# Designing a minibinder for a Bacillaceae thioredoxin domain-containing protein

The target is a thioredoxin domain-containing protein from Bacillaceae.

Target sequence: MVPIQSLDEFYSLISDNDVAVLLVKTNGCSVCDAVEQQLEDGAVEDPEVPAVRIKLEDVPEFSGEYLVFSAPTVLLFIEGKEYWRGSRFVRFDEMNQMISSYKAE

Starting binder sequence: SVEELLRFINENPELKEYFDLLKEYQRRRVADDEEIRERQLNPLIEEMADAYEESPEAFVRLFRRIAKYVEAR

Modelled complex:
């Protein structure tokens, strides 16, 4: 997955893409690694939607900027705003439904 | 549980003020649609409740840190 290493990089991503998926993870988190593998294996069904990751060790202010209290957390951004989030047991079917609904409009 | 978290927050005036601040901040960060704003609050609170259940002390430190970050913005 593409690593994001600063808030400015993240702001550029969501400015340049109408739909984007973000994984928030930490080092030494096996559940995070499993979710990352699911994303690499095509958990985002639409191939035009970028999936990127942030490690909180690299961008610690992200937790305050977007209110992230645990890892892993998966966030869906549409037109630069958060539309959906999932943590612990990430429901990718819900996320993909949100994306499909947006693109059908 | 979400009920245990909310009771804990409401019993502490400082945490309650921070919680109100975070809810208002969250509304600004989600889509401009009241239904989505209301719907997206639940998974945030559930995420907080999971963190609280794992370690109340670590949660309080994280909660205060995030609230102070938001306050400074």

All structures here are computed, so every effect on binding is a prediction rather than a measurement.

## The binder's second helix and the loop after it

Good or bad for binding: A31P? Good, by prediction. The binder's Ala31, in a loop, forms a backbone hydrogen bond with target Glu82 and rests against Tyr83. Proline gives up that bond but packs against both Lys81 and Tyr83, and its ring may steady the loop. This design becomes the reference, the best so far, on which later replacements are made.

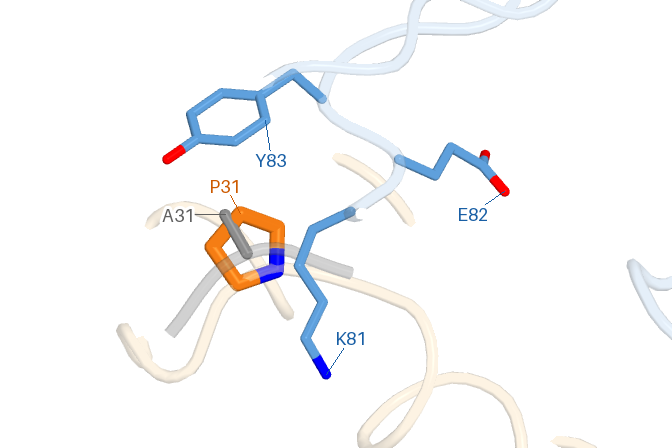
A31P beside target Lys81, Glu82 and Tyr83, with the old side chain gray, the new one orange and target residues blue. These views use one predicted model apiece and draw its polar contacts as dashes; some don't hold up in repeat predictions, and the text doesn't count them.

L22M with E71K: keep or toss, binding-wise? Either, as predicted binding hardly moves. In helix 2, Leu22 only grazes target Leu67 and Phe69, while methionine settles against Phe69. Position 71, in helix 4, makes no lasting contact with either charge. The reference stands.

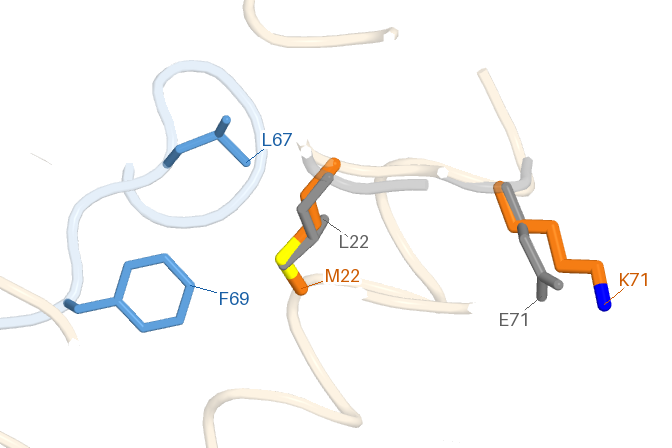
L22M and E71K, with target Leu67 and Phe69.

Would you expect S1G, N12S and L22M to loosen the binder's hold? No, the modelled hold is about the same, and the reference stays. Loop positions 1 and 12 remain off the interface. Met22 again reaches target Phe69, and the binder's Glu47 picks up target Ser87, with no evident benefit.

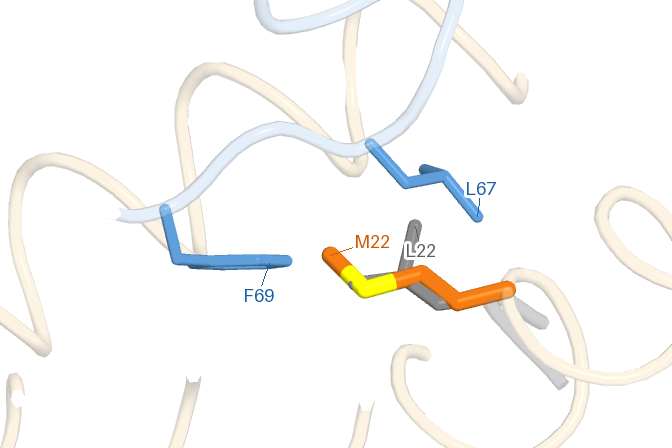
L22M, with target Leu67 and Phe69.

How would you describe the impact of Y25H, R28E and A51V on binding? Positive, the prediction says. In helix 2, His25 keeps tyrosine's hydrogen bond to the backbone of target Glu65 and its contact with Leu67, trading packing on Glu65 for a bond to the Gly64 backbone. Position 28 still bonds to target Lys81 through its own backbone. In helix 3, valine packs against target Phe69, which alanine scarcely reaches. The added bond and nonpolar contact may both help, but cannot be separated. All three replacements enter the reference.

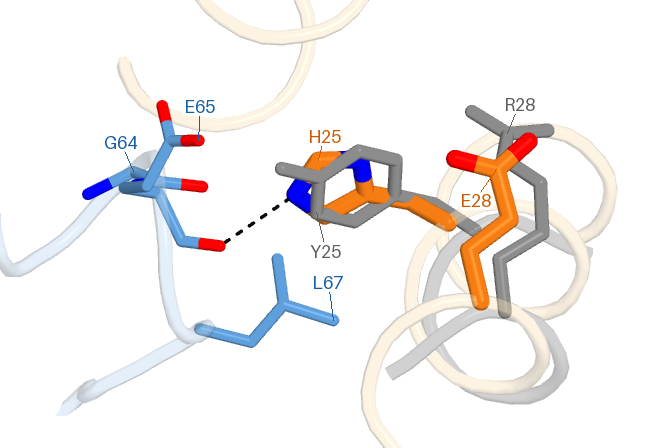
Y25H and R28E, with target Gly64, Glu65 and Leu67.

## The third and fourth helices around the target's Phe69 loop

In short, what is the expected effect of Q40E with L44F? Much weaker binding. In helix 3, Gln40 hydrogen-bonds to target Glu82, whereas glutamate puts one negative charge beside another. Phe44 touches target Leu67 and Phe69 as leucine does, though with more bulk. Repulsion is a plausible cause, and crowding may add to it. Neither replacement is kept.

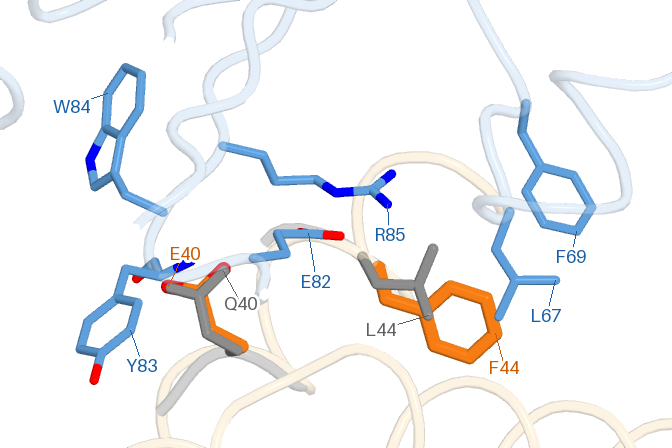
Q40E and L44F, with target Leu67, Phe69 and Glu82 through Arg85.

Is A72N good or bad for binding? Neither, in the model. Position 72, in helix 4, has no persistent contact with the target as alanine or asparagine, so the reference is unchanged.

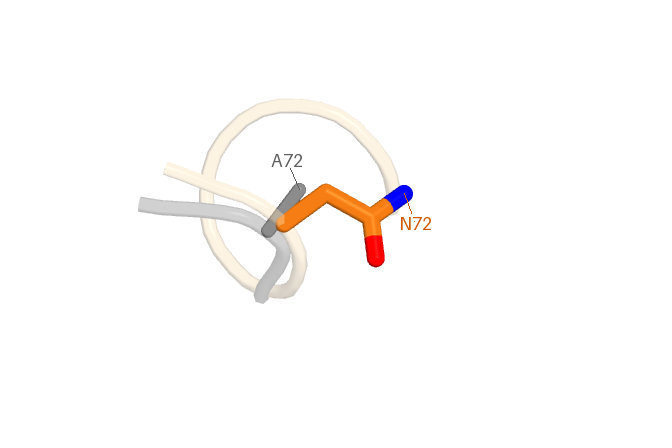
A72N, with no target residue near enough to draw.

Keep or toss Q26R, E47H and F63W? Toss, since predicted binding worsens greatly. In the reference, Gln26 brushes target Leu67 and Phe63 lies against target Phe69. Glu47, in helix 3, hydrogen-bonds to target Thr73 and the backbone of Phe69 and Ser70, and forms a salt bridge with Arg85. The new design has no reliable bound arrangement, so its contacts cannot be read. Disrupting the Glu47 network is one possible cause.

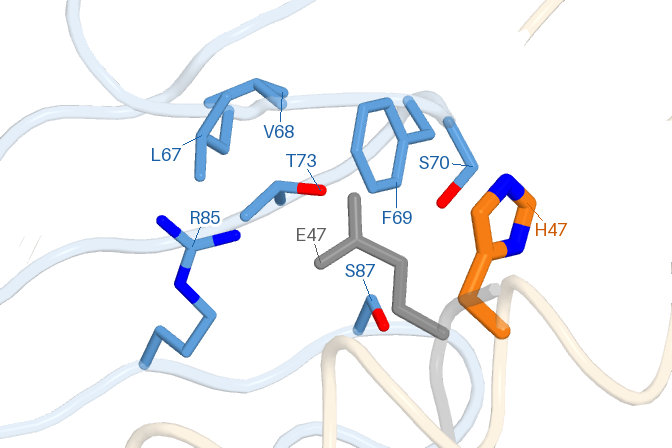
E47H, with target Leu67 through Ser70, Thr73, Arg85 and Ser87.

Would V70F loosen the hold on the target? Yes, the predicted hold loosens sharply, and valine stays. Val70, in helix 4, lightly touches target Gly64 and Leu67. Phenylalanine packs against Leu67, and the binder's Leu22 gains contact with target Phe69. However, the binder loses Glu47's hydrogen bond to target Thr73 and Arg73's salt bridge to target Glu65. The large ring probably shifts the surrounding interface.

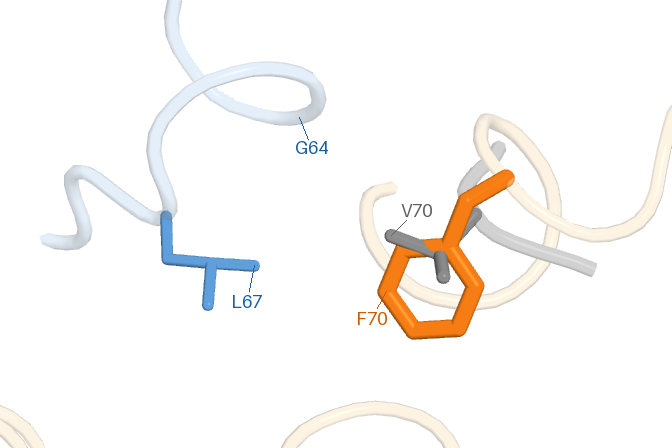
V70F, with target Gly64 and Leu67.

What impact do L44D and E47Q have on binding? A strongly negative one, by prediction, so both are dropped. Asp44 abandons leucine's packing on target Leu67 and Phe69 for a salt bridge with Arg85. Gln47 still hydrogen-bonds to target Phe69, Ser70 and Thr73 but has no charge to pair with Arg85. The binder's Arg39 and Gln40 also lose contacts with target Tyr83. Relocating the salt bridge apparently cannot repay these losses.

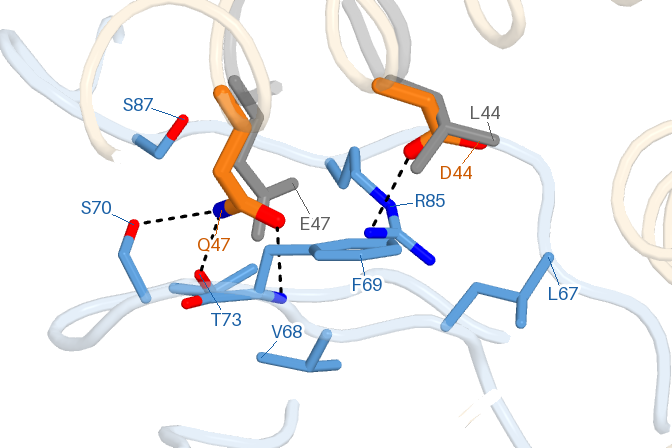
E47Q and L44D, with target Leu67 through Ser70, Thr73, Arg85 and Ser87.

Briefly, what should E28K, E47K and I66L do to binding? They are expected to diminish it greatly, and none is kept. Lys28 retains the backbone bond to target Lys81. Lys47 still touches target Phe69 but loses all of glutamate's polar contacts, and its charge is ill suited to target Arg85. In helix 4, Leu66 keeps Phe69 but lets go of target Ser63 and Gly64. The binder's Tyr69 gains a bond to the target's Glu61 backbone, but Asp50 loses its salt bridge to target Arg88, and Val51 and Leu62 leave Phe69. The charge reversal at 47 is a likely contributor.

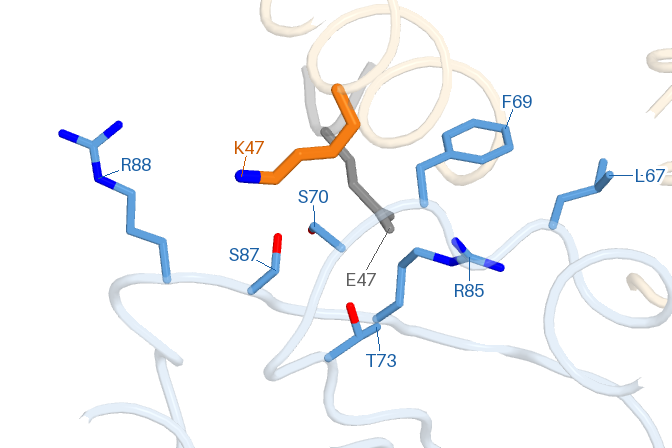
E47K, with target Leu67, Phe69, Ser70, Thr73, Arg85, Ser87 and Arg88.

Good or bad for binding: L44Y with E47H? Very bad, as computed, and the reference stands. The model finds no dependable placement for the binder, leaving no new contacts to interpret. Both designs containing His47 end this way, which casts suspicion on it, though tyrosine may also fit poorly against target Leu67 and Phe69.

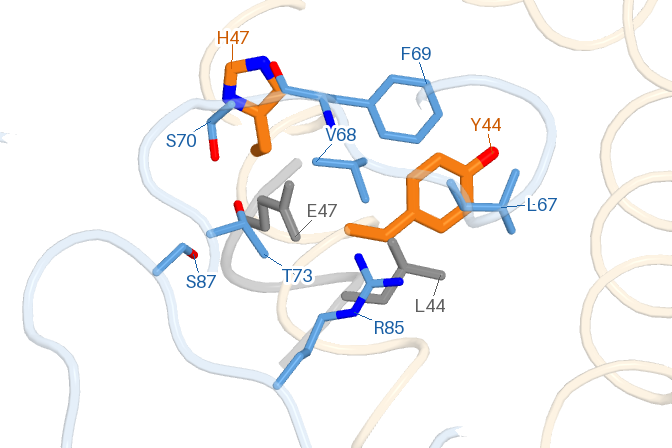
E47H and L44Y, with target Leu67 through Ser70, Thr73, Arg85 and Ser87.

## Contacts near target Glu82 and Tyr83

Q26H: keep or toss? Either, because predicted binding is essentially unaffected. In helix 2, histidine sits more fully against target Leu67 than glutamine does, while the binder's Gln40 loses its hydrogen bond to target Glu82. The two effects may cancel, and the reference keeps Gln26.

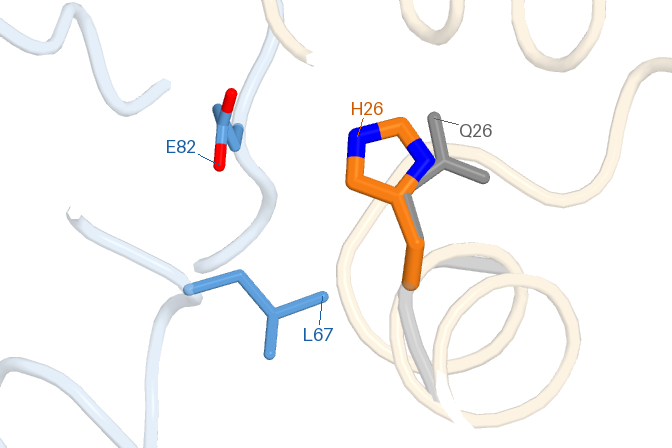
Q26H, with target Leu67 and Glu82.

Would you expect I36L with Q40E to loosen the hold? Yes, it loosens in the model, so neither is adopted. In helix 3, Leu36 packs against target Tyr83 as isoleucine does. Glu40 gains a hydrogen bond to the target's Arg85 backbone but again sits near the like charge of Glu82. The binder's Arg29 gains packing on target Glu65, while Arg39 loses its bond to the Tyr83 backbone. Both designs with Glu40 fall behind, consistent with repulsion, although neither tests it alone.

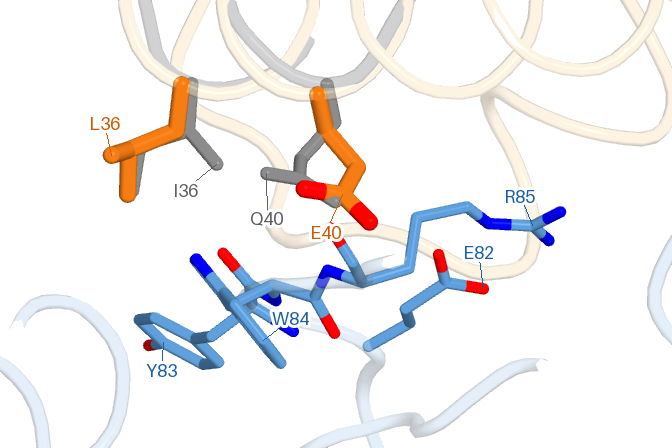
Q40E and I36L, with target Glu82, Tyr83, Trp84 and Arg85.

## Along the third and fourth helices

How would you describe the impact of R39M, D50E and Y69N? Strongly negative for predicted binding, and the reference remains. Met39 loses arginine's hydrogen bond to the target's Tyr83 backbone, while Glu50 preserves the salt bridge with target Arg88. In helix 4, Tyr69 covers target Glu61, Gly64 and Glu65 and hydrogen-bonds to Glu65, but the shorter asparagine holds none of these. The binder's Ile36 leaves target Tyr83, and Gln40 exchanges its Glu82 and Trp84 contacts for a bond to the Tyr83 backbone. The losses at 39 and 69 seem the likeliest causes.

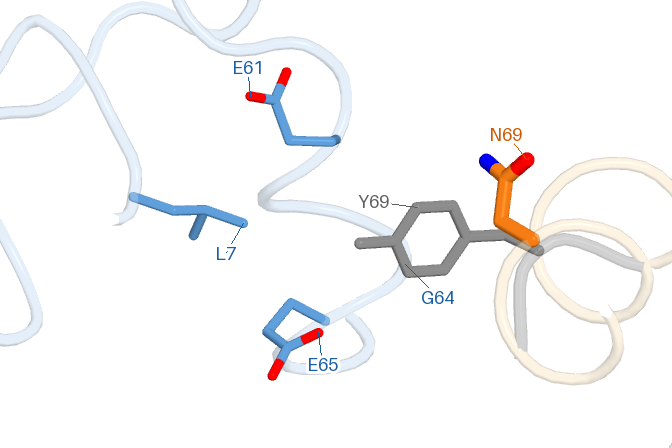
Y69N, with target Leu7, Glu61, Gly64 and Glu65.

What is the expected effect of P43A with L62Q? Enhanced binding. Ala43 keeps proline's contact with target Arg85 and may suit helix 3 better. In helix 4, Gln62 packs against target Phe69 like leucine and adds a hydrogen bond to its backbone. The binder's Arg65 also gains a bond to target Ser63. Either replacement could be responsible, and both join the reference.

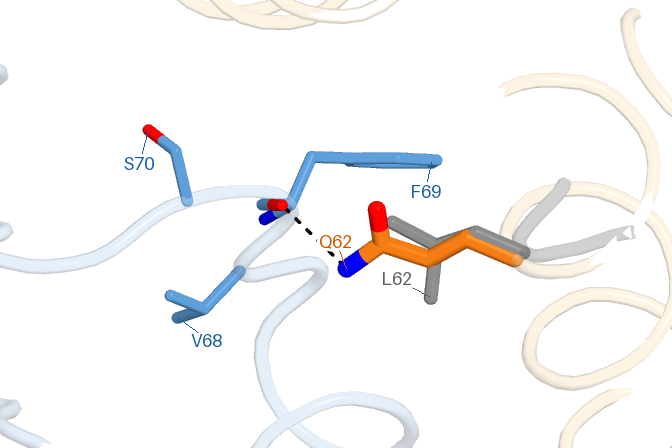
L62Q, with target Val68, Phe69 and Ser70.

Is E47L good or bad for binding? Bad, the model indicates, so glutamate stays. Leucine keeps only the contact with target Ser87, losing the Phe69 packing, the bonds to the Phe69 and Ser70 backbone, and the Arg85 salt bridge. Tested alone, this replacement suggests that the site calls for a charged hydrogen-bond acceptor.

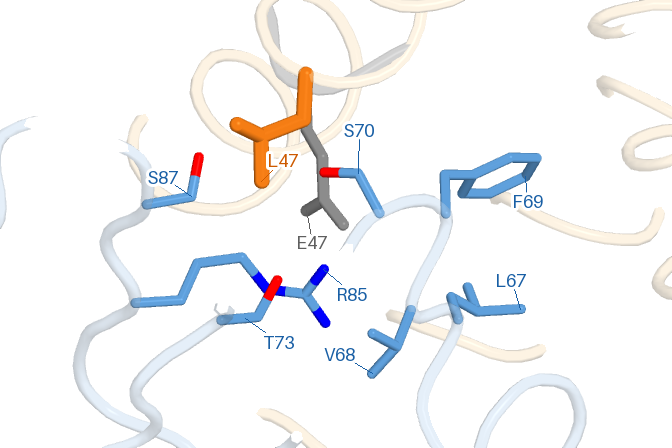
E47L, with target Leu67 through Ser70, Thr73, Arg85 and Ser87.

## The whole interface

The best design carries Y25H, R28E, A31P, P43A, A51V and L62Q. It is predicted to bind far better than the start, with a confidently modelled interface.

Final binder sequence: SVEELLRFINENPELKEYFDLLKEHQRERVPDDEEIRERQLNALIEEMADVYEESPEAFVRQFRRIAKYVEAR

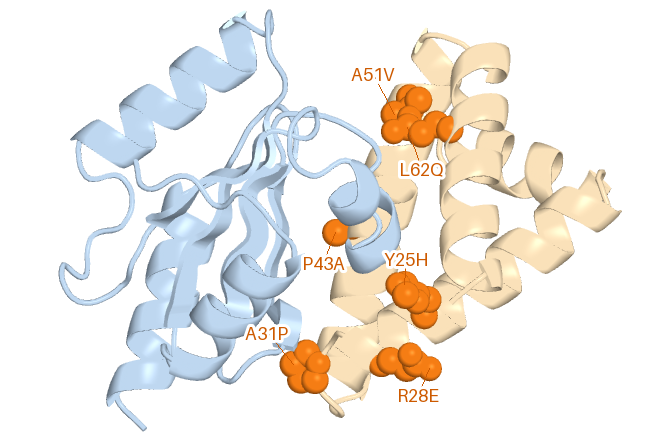
The final complex, with the target pale blue, the binder pale orange and side chains that differ from the start as orange spheres.

What does this target want from a binder? The predictions favor nonpolar side chains around its Leu67 and Phe69, supplied by the binder's Leu44, Met48, Val51, Phe63 and Ile66. They also favor hydrogen bonds to the target's backbone from Gly64 to Ser70, made by His25, Glu47 and Gln62. Glutamate at 47, which also pairs with target Arg85, is preferred over every alternative tried.

Along the target's Lys81 to Trp84 strand, the favored binder has Pro31 and Ile36 for packing, and Arg39 and neutral Gln40 for hydrogen bonds. Its Arg29, Tyr69 and Arg73 engage target Glu65, and an acid at 50 meets target Arg88.

The predictions argue against phenylalanine at binder position 70 and against losing Glu47. From combined replacements only, they also discourage an acid at 40, an aromatic or acidic residue at 44, and shortening Tyr69.